# Redesigning a nanobody against ZapA

The target is the cell division protein ZapA from Alphaproteobacteria: MAKVSVTINKRKYEIACDDGQEAHLVRLSQYVDRRVDELVAAVGQVGDARLLVMASLLVADELSEVYTELDGLRDDQRGRTPPPAASDLDRLAQRIEKIAERLETS

The starting nanobody, numbered sequentially along its chain, is: QVQLVESGGGLVQAGDSLRLSCAASGRTSSILIMGWFRQAPGKERERVASILVRLGITDYADSVKGRFTISRDNAKRTLYLQMNTLKPEDTAVYYCAAWVRSGRIYWGQGTQVTVSS

Co-folded model of the target and the binder:
Amino acid sequence: MAKVSVTINKRKYEIACDDGQEAHLVRLSQYVDRRVDELVAAVGQVGDARLLVMASLLVADELSEVYTELDGLRDDQRGRTPPPAASDLDRLAQRIEKIAERLETS
Amino acid sequence: QVQLVESGGGLVQAGDSLRLSCAASGRTSSILIMGWFRQAPGKERERVASILVRLGITDYADSVKGRFTISRDNAKRTLYLQMNTLKPEDTAVYYCAAWVRSGRIYWGQGTQVTVSS
């Protein structure tokens, strides 16, 4: 059992996690914190609860778009040719790497 | 890339209404948040109104609540600002802004609104 401290809108939150998940949770928290920074710039400091609800909805909406895109890739493969498994994995890996890169470079 | 073009500004009398438009083009599917900002001469740029594009959640600066309404037309990719009961204090250049998924902010060139007493 480990603990990690994450910061969102300048407030610290201590989160218990499994050993080895600390770096991952920090990356996720930084992604969320960037969404909150954008929200604060757009709507102001409207309270942490409201900001976190808005950020959660933005992230959930982004996830919904990713699932839609994923379904389109699966349907395209089923409807046209047998899937080239290596290229599918490459596309997924590139998307994951871009997400991780954005989490680390900001 | 996202391009934003404002229109609808002009000279009006106190108490009048005016509707601003912001046409978005380019990779508009990446836009998460849009808003209107304004800057009067010699003052800092200030937020007027904002909208979370896909969810429709809006927010307004206190100085414009009840008088201004932000809205958008998804099909036309156009953001609107309906400005009612205009005051001389509303005189400014109004800018459209868009926050995209990559973290970039795009700005329009602005449209002048002048409210005479």
């Amino acid at each position: 059992m480990a603990k990690v401290s994450v910061t969102i809108n300048k407030r610290k939150y201590e989160i218990a996690c499994d050993d080895g998940q600390e770096a991952h949770l920090v990356r996720l928290s930084q992604y969320v914190d960037r969404r909150v920074d954008e929200l604060v710039a757009a709507v102001g400091q409207v309270g942490d609860a409201r900001l976190l609800v808005m950020a959660s909805l933005l992230v959930a909406d982004e996830l919904s778009e990713v699932y839609t895109e994923l379904d389109g890739l699966r349907d395209d493969q089923r409807g046209r040719t047998p899937p080239p498994a290596a290229s599918d994995l490459d596309r997924l890996a590139q998307r994951i790497e871009k997400i991780a890169e954005r989490l680390e470079t900001s | 890339q996202v391009q934003l073009v404002e229109s609808g500004g002009g000279l009006v009398q106190a108490g009048d209404s005016l509707r601003l438009s912001c046409a978005a083009s380019g990779r508009t599917s990446s836009i998460l948040i849009m808003g209107w900002f304004r800057q009067a001469p010699g003052k800092e740029r200030e937020r007027v109104a904002s909208i979370l594009v896909r969810l429709g959640i809006t927010d307004y600066a206190d100085s414009v609540k009840g008088r201004f309404t932000i809205s958008r037309d998804n099909a036309k990719r156009t953001l609107y600002l309906q400005m009612n009961t205009l005051k001389p204090e509303d005189t400014a250049v109004y800018y459209c802004a868009a926050w995209v998924r990559s973290g970039r902010i795009y700005w329009g060139q602005g449209t002048q609104v002048t409210v005479s007493s």

Every structure and outcome here comes from a computational prediction, and nothing has been measured in the lab.

## The CDR3 and CDR2 loops

Does G103W, in CDR3, cost us any predicted binding? No, it holds about level with the baseline, our best design so far and for now the starting sequence. Neither version settles into a reliable pose, so we can't say what the large ring touches. We keep glycine.

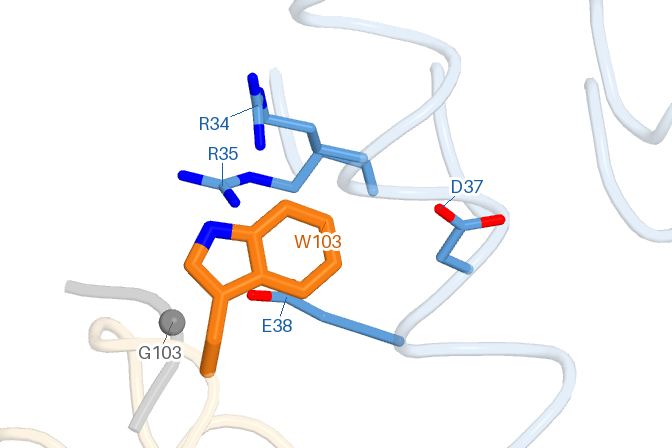
G103W beside ZapA's Arg34, Arg35, Asp37 and Glu38, with the old side chain in gray, the new one in orange and target residues in blue. The close-ups each come from a single predicted structure, whose polar contacts are dashed; some don't hold up in repeat predictions, and the text doesn't count them.

Would we expect R54S, in CDR2, to bind less well than the baseline? Yes, weaker binding is expected. A long, positive side chain gives way to a short, neutral one, but with both poses uncertain, we can't trace the loss to a contact.

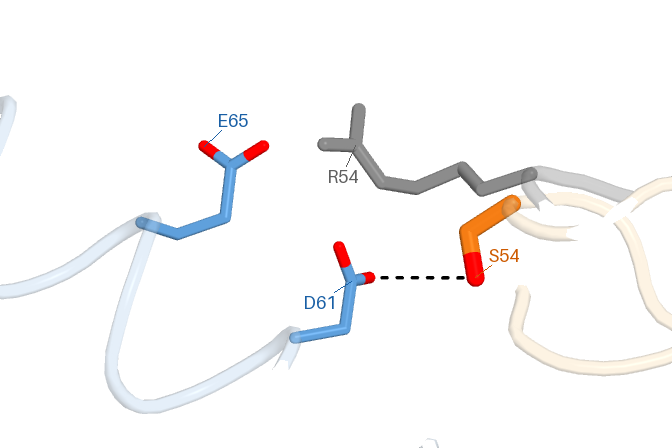
R54S with ZapA's Asp61 and Glu65.

Is the S102T variant predicted to be a better binder? No, it is on par. This CDR3 substitution keeps the hydroxyl and adds a methyl group, and the nanobody's placement remains unresolved. Serine stays.

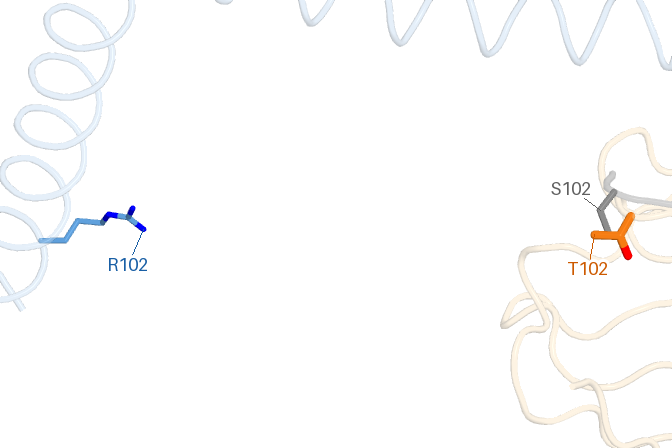
The nanobody's S102T substitution with ZapA's Arg102.

What does R54N do to the modelled strength of the complex? Nothing notable. Asparagine removes the same CDR2 charge that serine did, and there is no dependable pose to explain why they fare differently. We stay with arginine.

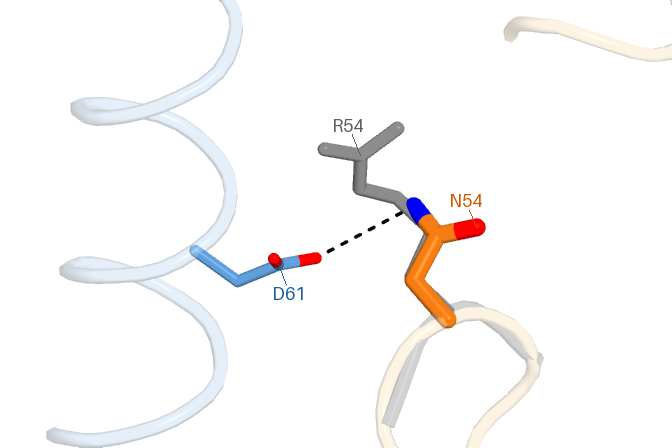
R54N with ZapA's Asp61, the baseline overlaid on the variant's pose.

## The CDR1 loop

Do we give up any predicted binding with L32H? No, we gain some. With leucine the nanobody had no clear position on the target, but now a pose emerges, with its His32 hydrogen bonding to ZapA's Glu38. Histidine can donate a hydrogen bond to a carboxylate and leucine cannot, which may help anchor the loop. L32H becomes the baseline.

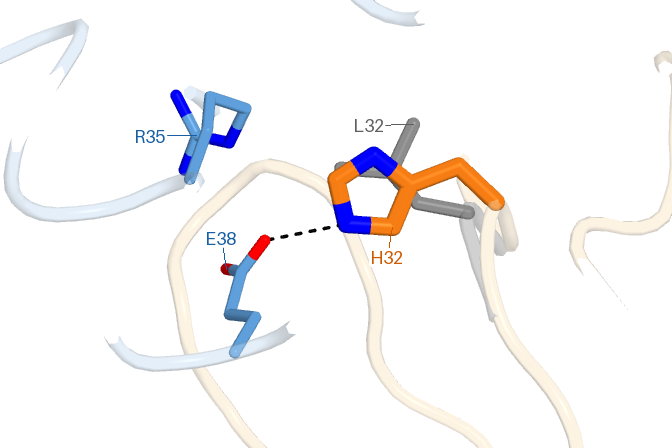
L32H with ZapA's Arg35 and Glu38, the earlier design overlaid on the variant's pose.

Should we anticipate weaker binding from I33V, next door? Yes, much weaker. The nanobody's Ile33 rests against Glu38 and Leu39 on a ZapA helix, and with valine the pose becomes uncertain. Valine is only one carbon smaller, which suggests that this spot needs isoleucine's full reach.

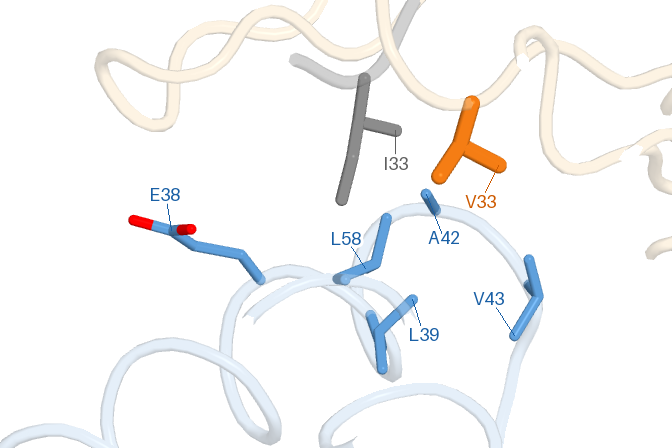
I33V among ZapA's Glu38, Leu39, Ala42, Val43 and Leu58.

## Positions 101 and 50

Does R101T, in CDR3, make a better binder in the model? No, a poorer one. The nanobody's Arg101 has a backbone hydrogen bond with ZapA's Arg35 and lies against ZapA's Glu62. Threonine is too short to cover the same ground, and the variant has no well-defined pose.

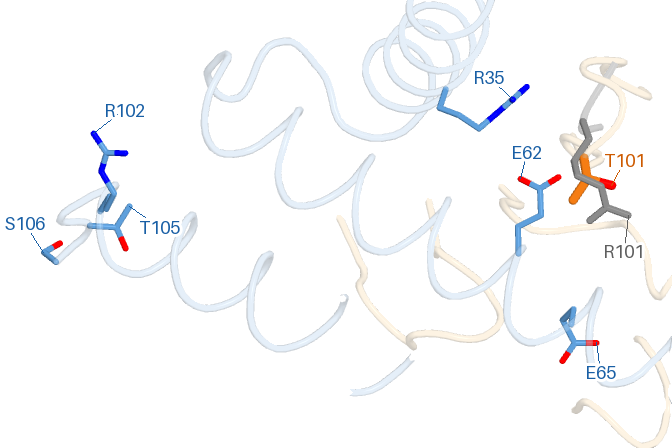
R101T with ZapA's Arg35, Glu62, Glu65, Arg102, Thr105 and Ser106.

How does R101N affect the predicted strength of the complex? It weakens it. Asparagine only grazes ZapA's Arg35, and both the hydrogen bond and the contact with ZapA's Glu62 are gone. Polarity alone does not seem to replace arginine's length and charge.

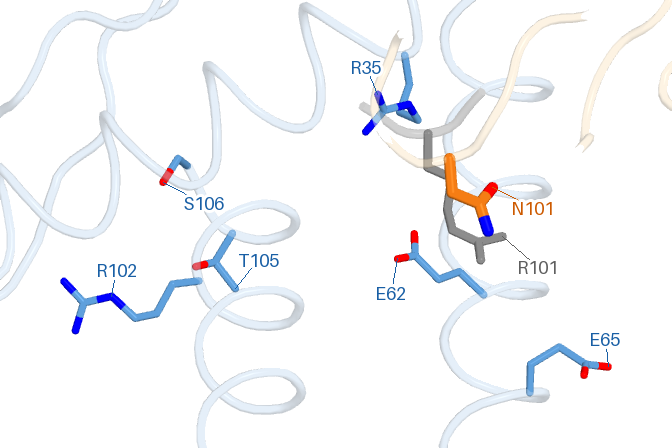
R101N with ZapA's Arg35, Glu62, Glu65, Arg102, Thr105 and Ser106.

Does S50Y, in CDR2, cost us anything in predicted binding? Yes, a great deal. The nanobody's Ser50 sits against ZapA's Ala42 and hydrogen bonds to its backbone, whereas the tyrosine variant cannot be placed with confidence. Tyrosine has a hydroxyl too, but at the far end of a ring that probably doesn't fit so close to the helix.

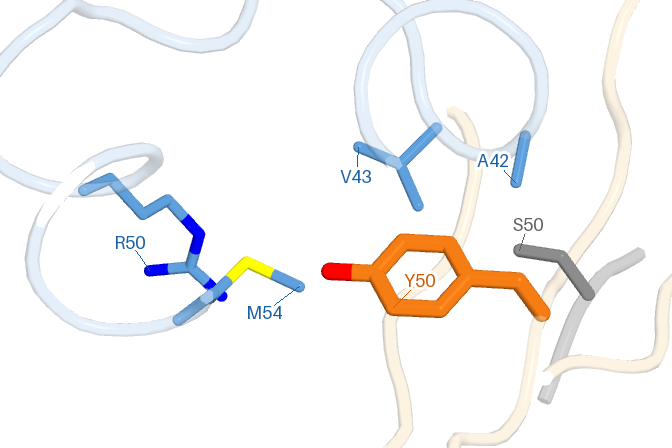
The nanobody's S50Y substitution with ZapA's Ala42, Val43, Arg50 and Met54.

Would we expect R101S to bind less well than the baseline? Yes, the prediction is weaker. Arginine's contacts with ZapA's Arg35 and Glu62 give way to an uncertain pose. Threonine, asparagine and serine are all short and neutral, so this position likely needs reach, positive charge or both. Arginine stays.

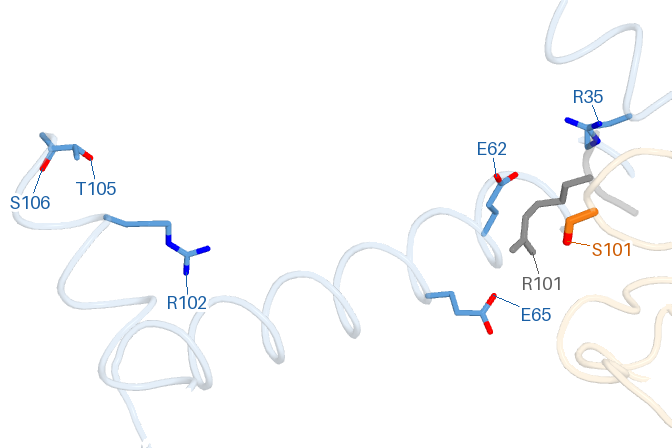
R101S with ZapA's Arg35, Glu62, Glu65, Arg102, Thr105 and Ser106.

## Facing ZapA's acidic residues

Is G103Y, in CDR3, predicted to bind better than the baseline? Yes, it is the better binder. Glycine hardly reaches ZapA's Glu38, while tyrosine lies across the target's Arg34, Asp37 and Glu38 and hydrogen bonds to Asp37. A flat ring with a polar tip plausibly suits this charged helix surface. Tryptophan made no difference here earlier, but it was tested without the nanobody's His32, so the two rings aren't directly comparable. We carry G103Y forward.

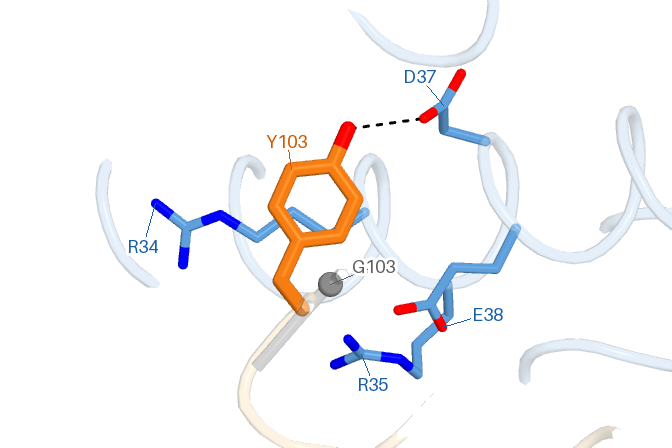
G103Y with ZapA's Arg34, Arg35, Asp37 and Glu38.

What does R54Q do to the computed strength of the complex? It weakens it. In the current baseline, the nanobody's Arg54 forms salt bridges with ZapA's Asp61 and Glu65, while neutral glutamine merely rests against Asp61. Lost charge pairing is the likely cause. That would fit the serine result too, and asparagine's tie came when there was no settled pose to disrupt.

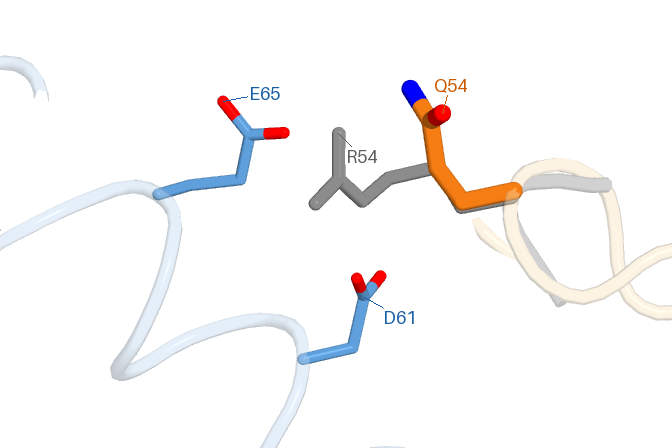
R54Q with ZapA's Asp61 and Glu65, the baseline overlaid on the variant's pose.

Is there a price in predicted binding for H32I? Yes, a steep one. In CDR1, His32 leans on ZapA's Arg35 and hydrogen bonds to its Glu38. With isoleucine the pose is unresolved, as it was with leucine. Both are purely hydrocarbon side chains, which suggests that histidine's polar ring matters here.

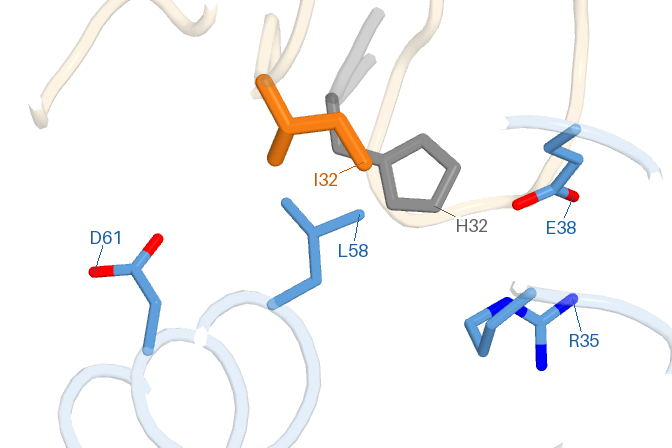
H32I with ZapA's Arg35, Glu38, Leu58 and Asp61.

## Around ZapA's Ala42 and Val43

Should we anticipate weaker binding from S50R? Yes, far weaker. Serine's snug fit against ZapA's Ala42 and its hydrogen bond to that backbone are replaced by no reliable pose at all. Arginine and tyrosine differ in chemistry but share bulk, so lack of room is the simplest reading.

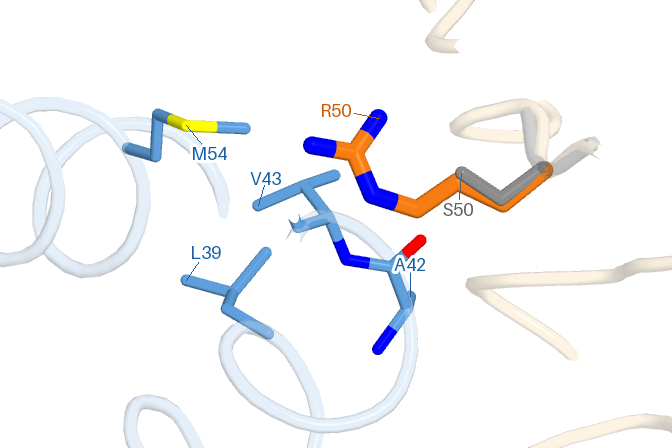
S50R with ZapA's Leu39, Ala42, Val43 and Met54, the variant overlaid on the baseline's pose.

Is the D59N version a better binder in the model? Yes, it is. This CDR2 residue presses against ZapA's Val43 both before and after, and the nanobody's framework residue Arg47 gains a contact with ZapA's Gly44. Asparagine has nearly the same shape as aspartate, so the benefit may come from removing a negative charge beside a hydrophobic side chain. D59N joins the baseline.

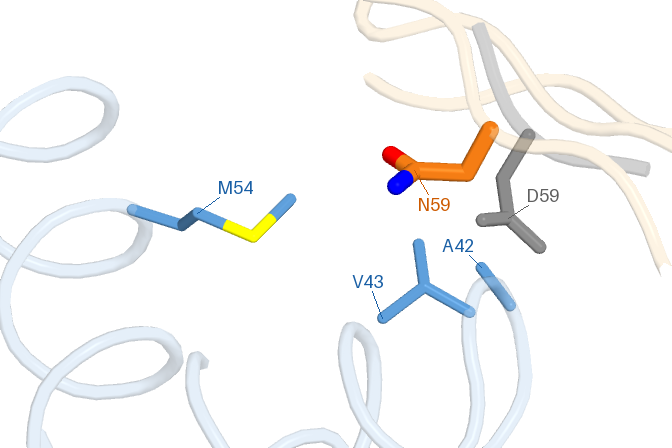
D59N with ZapA's Ala42, Val43 and Met54.

## Hydrophobic and aromatic side chains in CDR2 and CDR3

What does I105V do to the modelled complex? Its strength is essentially unchanged. Neither isoleucine nor valine makes a lasting contact with ZapA from this CDR3 position, which is probably why the missing carbon doesn't matter. We keep isoleucine.

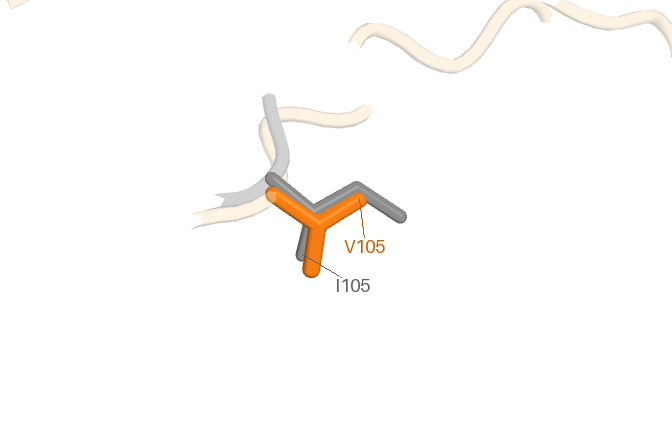
I105V, with no ZapA residue close enough to be drawn.

Does L55V, in CDR2, cost any predicted binding? No, it holds. The nanobody's Leu55 touches ZapA's Leu57 and Asp61, and the shorter valine keeps only Leu57. That hydrophobic contact seems to be enough, but with nothing gained, leucine stays.

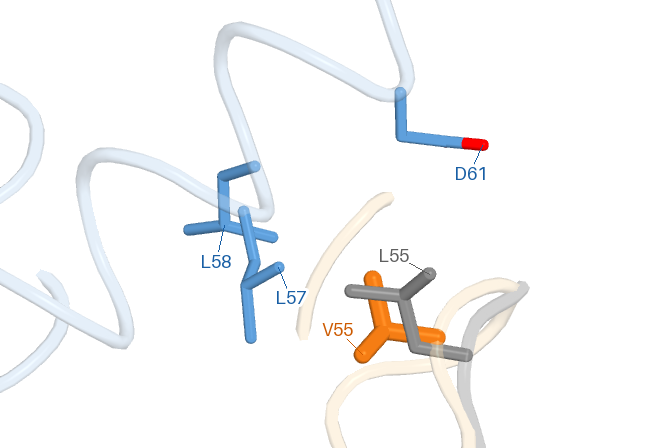
L55V with ZapA's Leu57, Leu58 and Asp61.

Would we expect L55M to bind less well than the baseline? No, comparable binding is expected. Methionine keeps the contact with ZapA's Leu57 and trades the target's Asp61 for Leu58. Elsewhere, the nanobody's Arg47 leaves ZapA's Gly44 and hydrogen bonds to the backbone of the neighboring Val43. Position 55 appears to accept several hydrophobic shapes, and the baseline is unchanged.

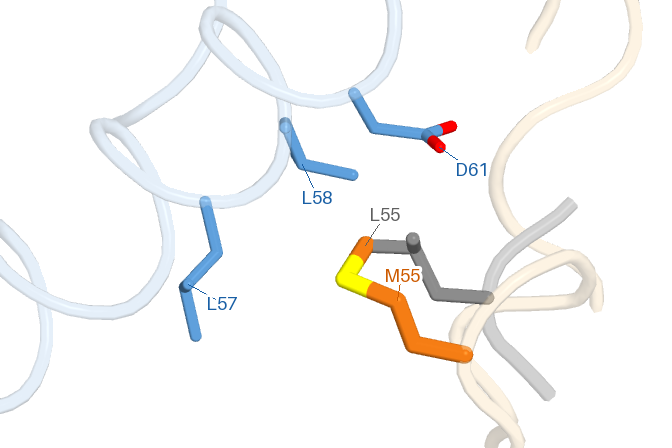
L55M with ZapA's Leu57, Leu58 and Asp61.

Is Y103L predicted to be a better binder? No, a far poorer one. Leucine still touches ZapA's Arg34, but it loses tyrosine's contacts with the target's Asp37 and Glu38, including the hydrogen bond to Asp37. Hydrophobic bulk alone seems a poor match for this surface, though the substitution can't separate the value of the ring from that of its hydroxyl.

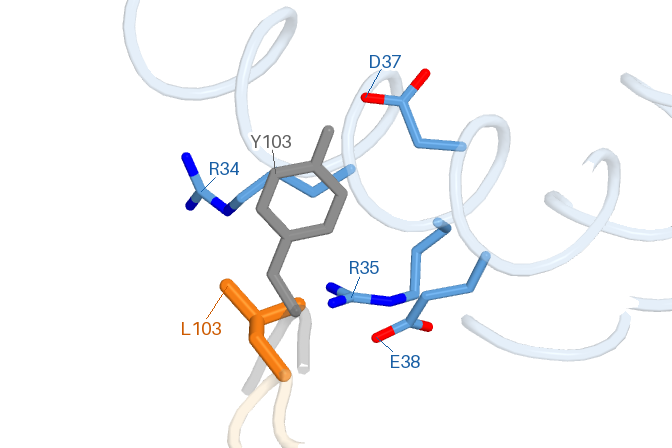
Y103L with ZapA's Arg34, Arg35, Asp37 and Glu38.

## The whole interface

The best design combines L32H, G103Y and D59N: QVQLVESGGGLVQAGDSLRLSCAASGRTSSIHIMGWFRQAPGKERERVASILVRLGITNYADSVKGRFTISRDNAKRTLYLQMNTLKPEDTAVYYCAAWVRSYRIYWGQGTQVTVSS

It is predicted to bind far better than the starting nanobody, although confidence in its modelled interface is only moderate.

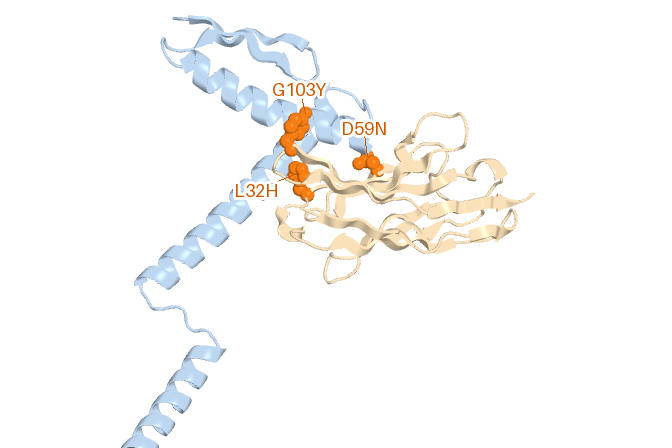
The final complex, with ZapA in pale blue, the nanobody in pale orange and the side chains that differ from the start as orange spheres.

Along ZapA's helix from Arg34 to Val43, the predictions favor polar rings facing the charged residues: the nanobody's His32 for the target's Glu38, and its Tyr103 for the target's Asp37. Farther along that helix, they favor close fits, with isoleucine at nanobody position 33, a small serine at 50 and neutral asparagine at 59. The nanobody's Trp99 and Leu52 also pack against this helix, but neither was varied.

At ZapA's acidic Asp61, Glu62 and Glu65, the predictions favor long, positive side chains. In the final model, the nanobody's Arg54 forms salt bridges with the target's Asp61 and Glu65, and its Arg101 lies against Glu62 while also pairing with Glu65. There is more freedom at nanobody position 55, where leucine, valine and methionine all suit ZapA's Leu57, and at 105, which makes no lasting contact.

On the nanobody, the predictions argue against aliphatic side chains at 32 or 103, trimming Ile33, adding bulk at 50, restoring the negative charge at 59, and trading Arg54 or Arg101 for a neutral residue.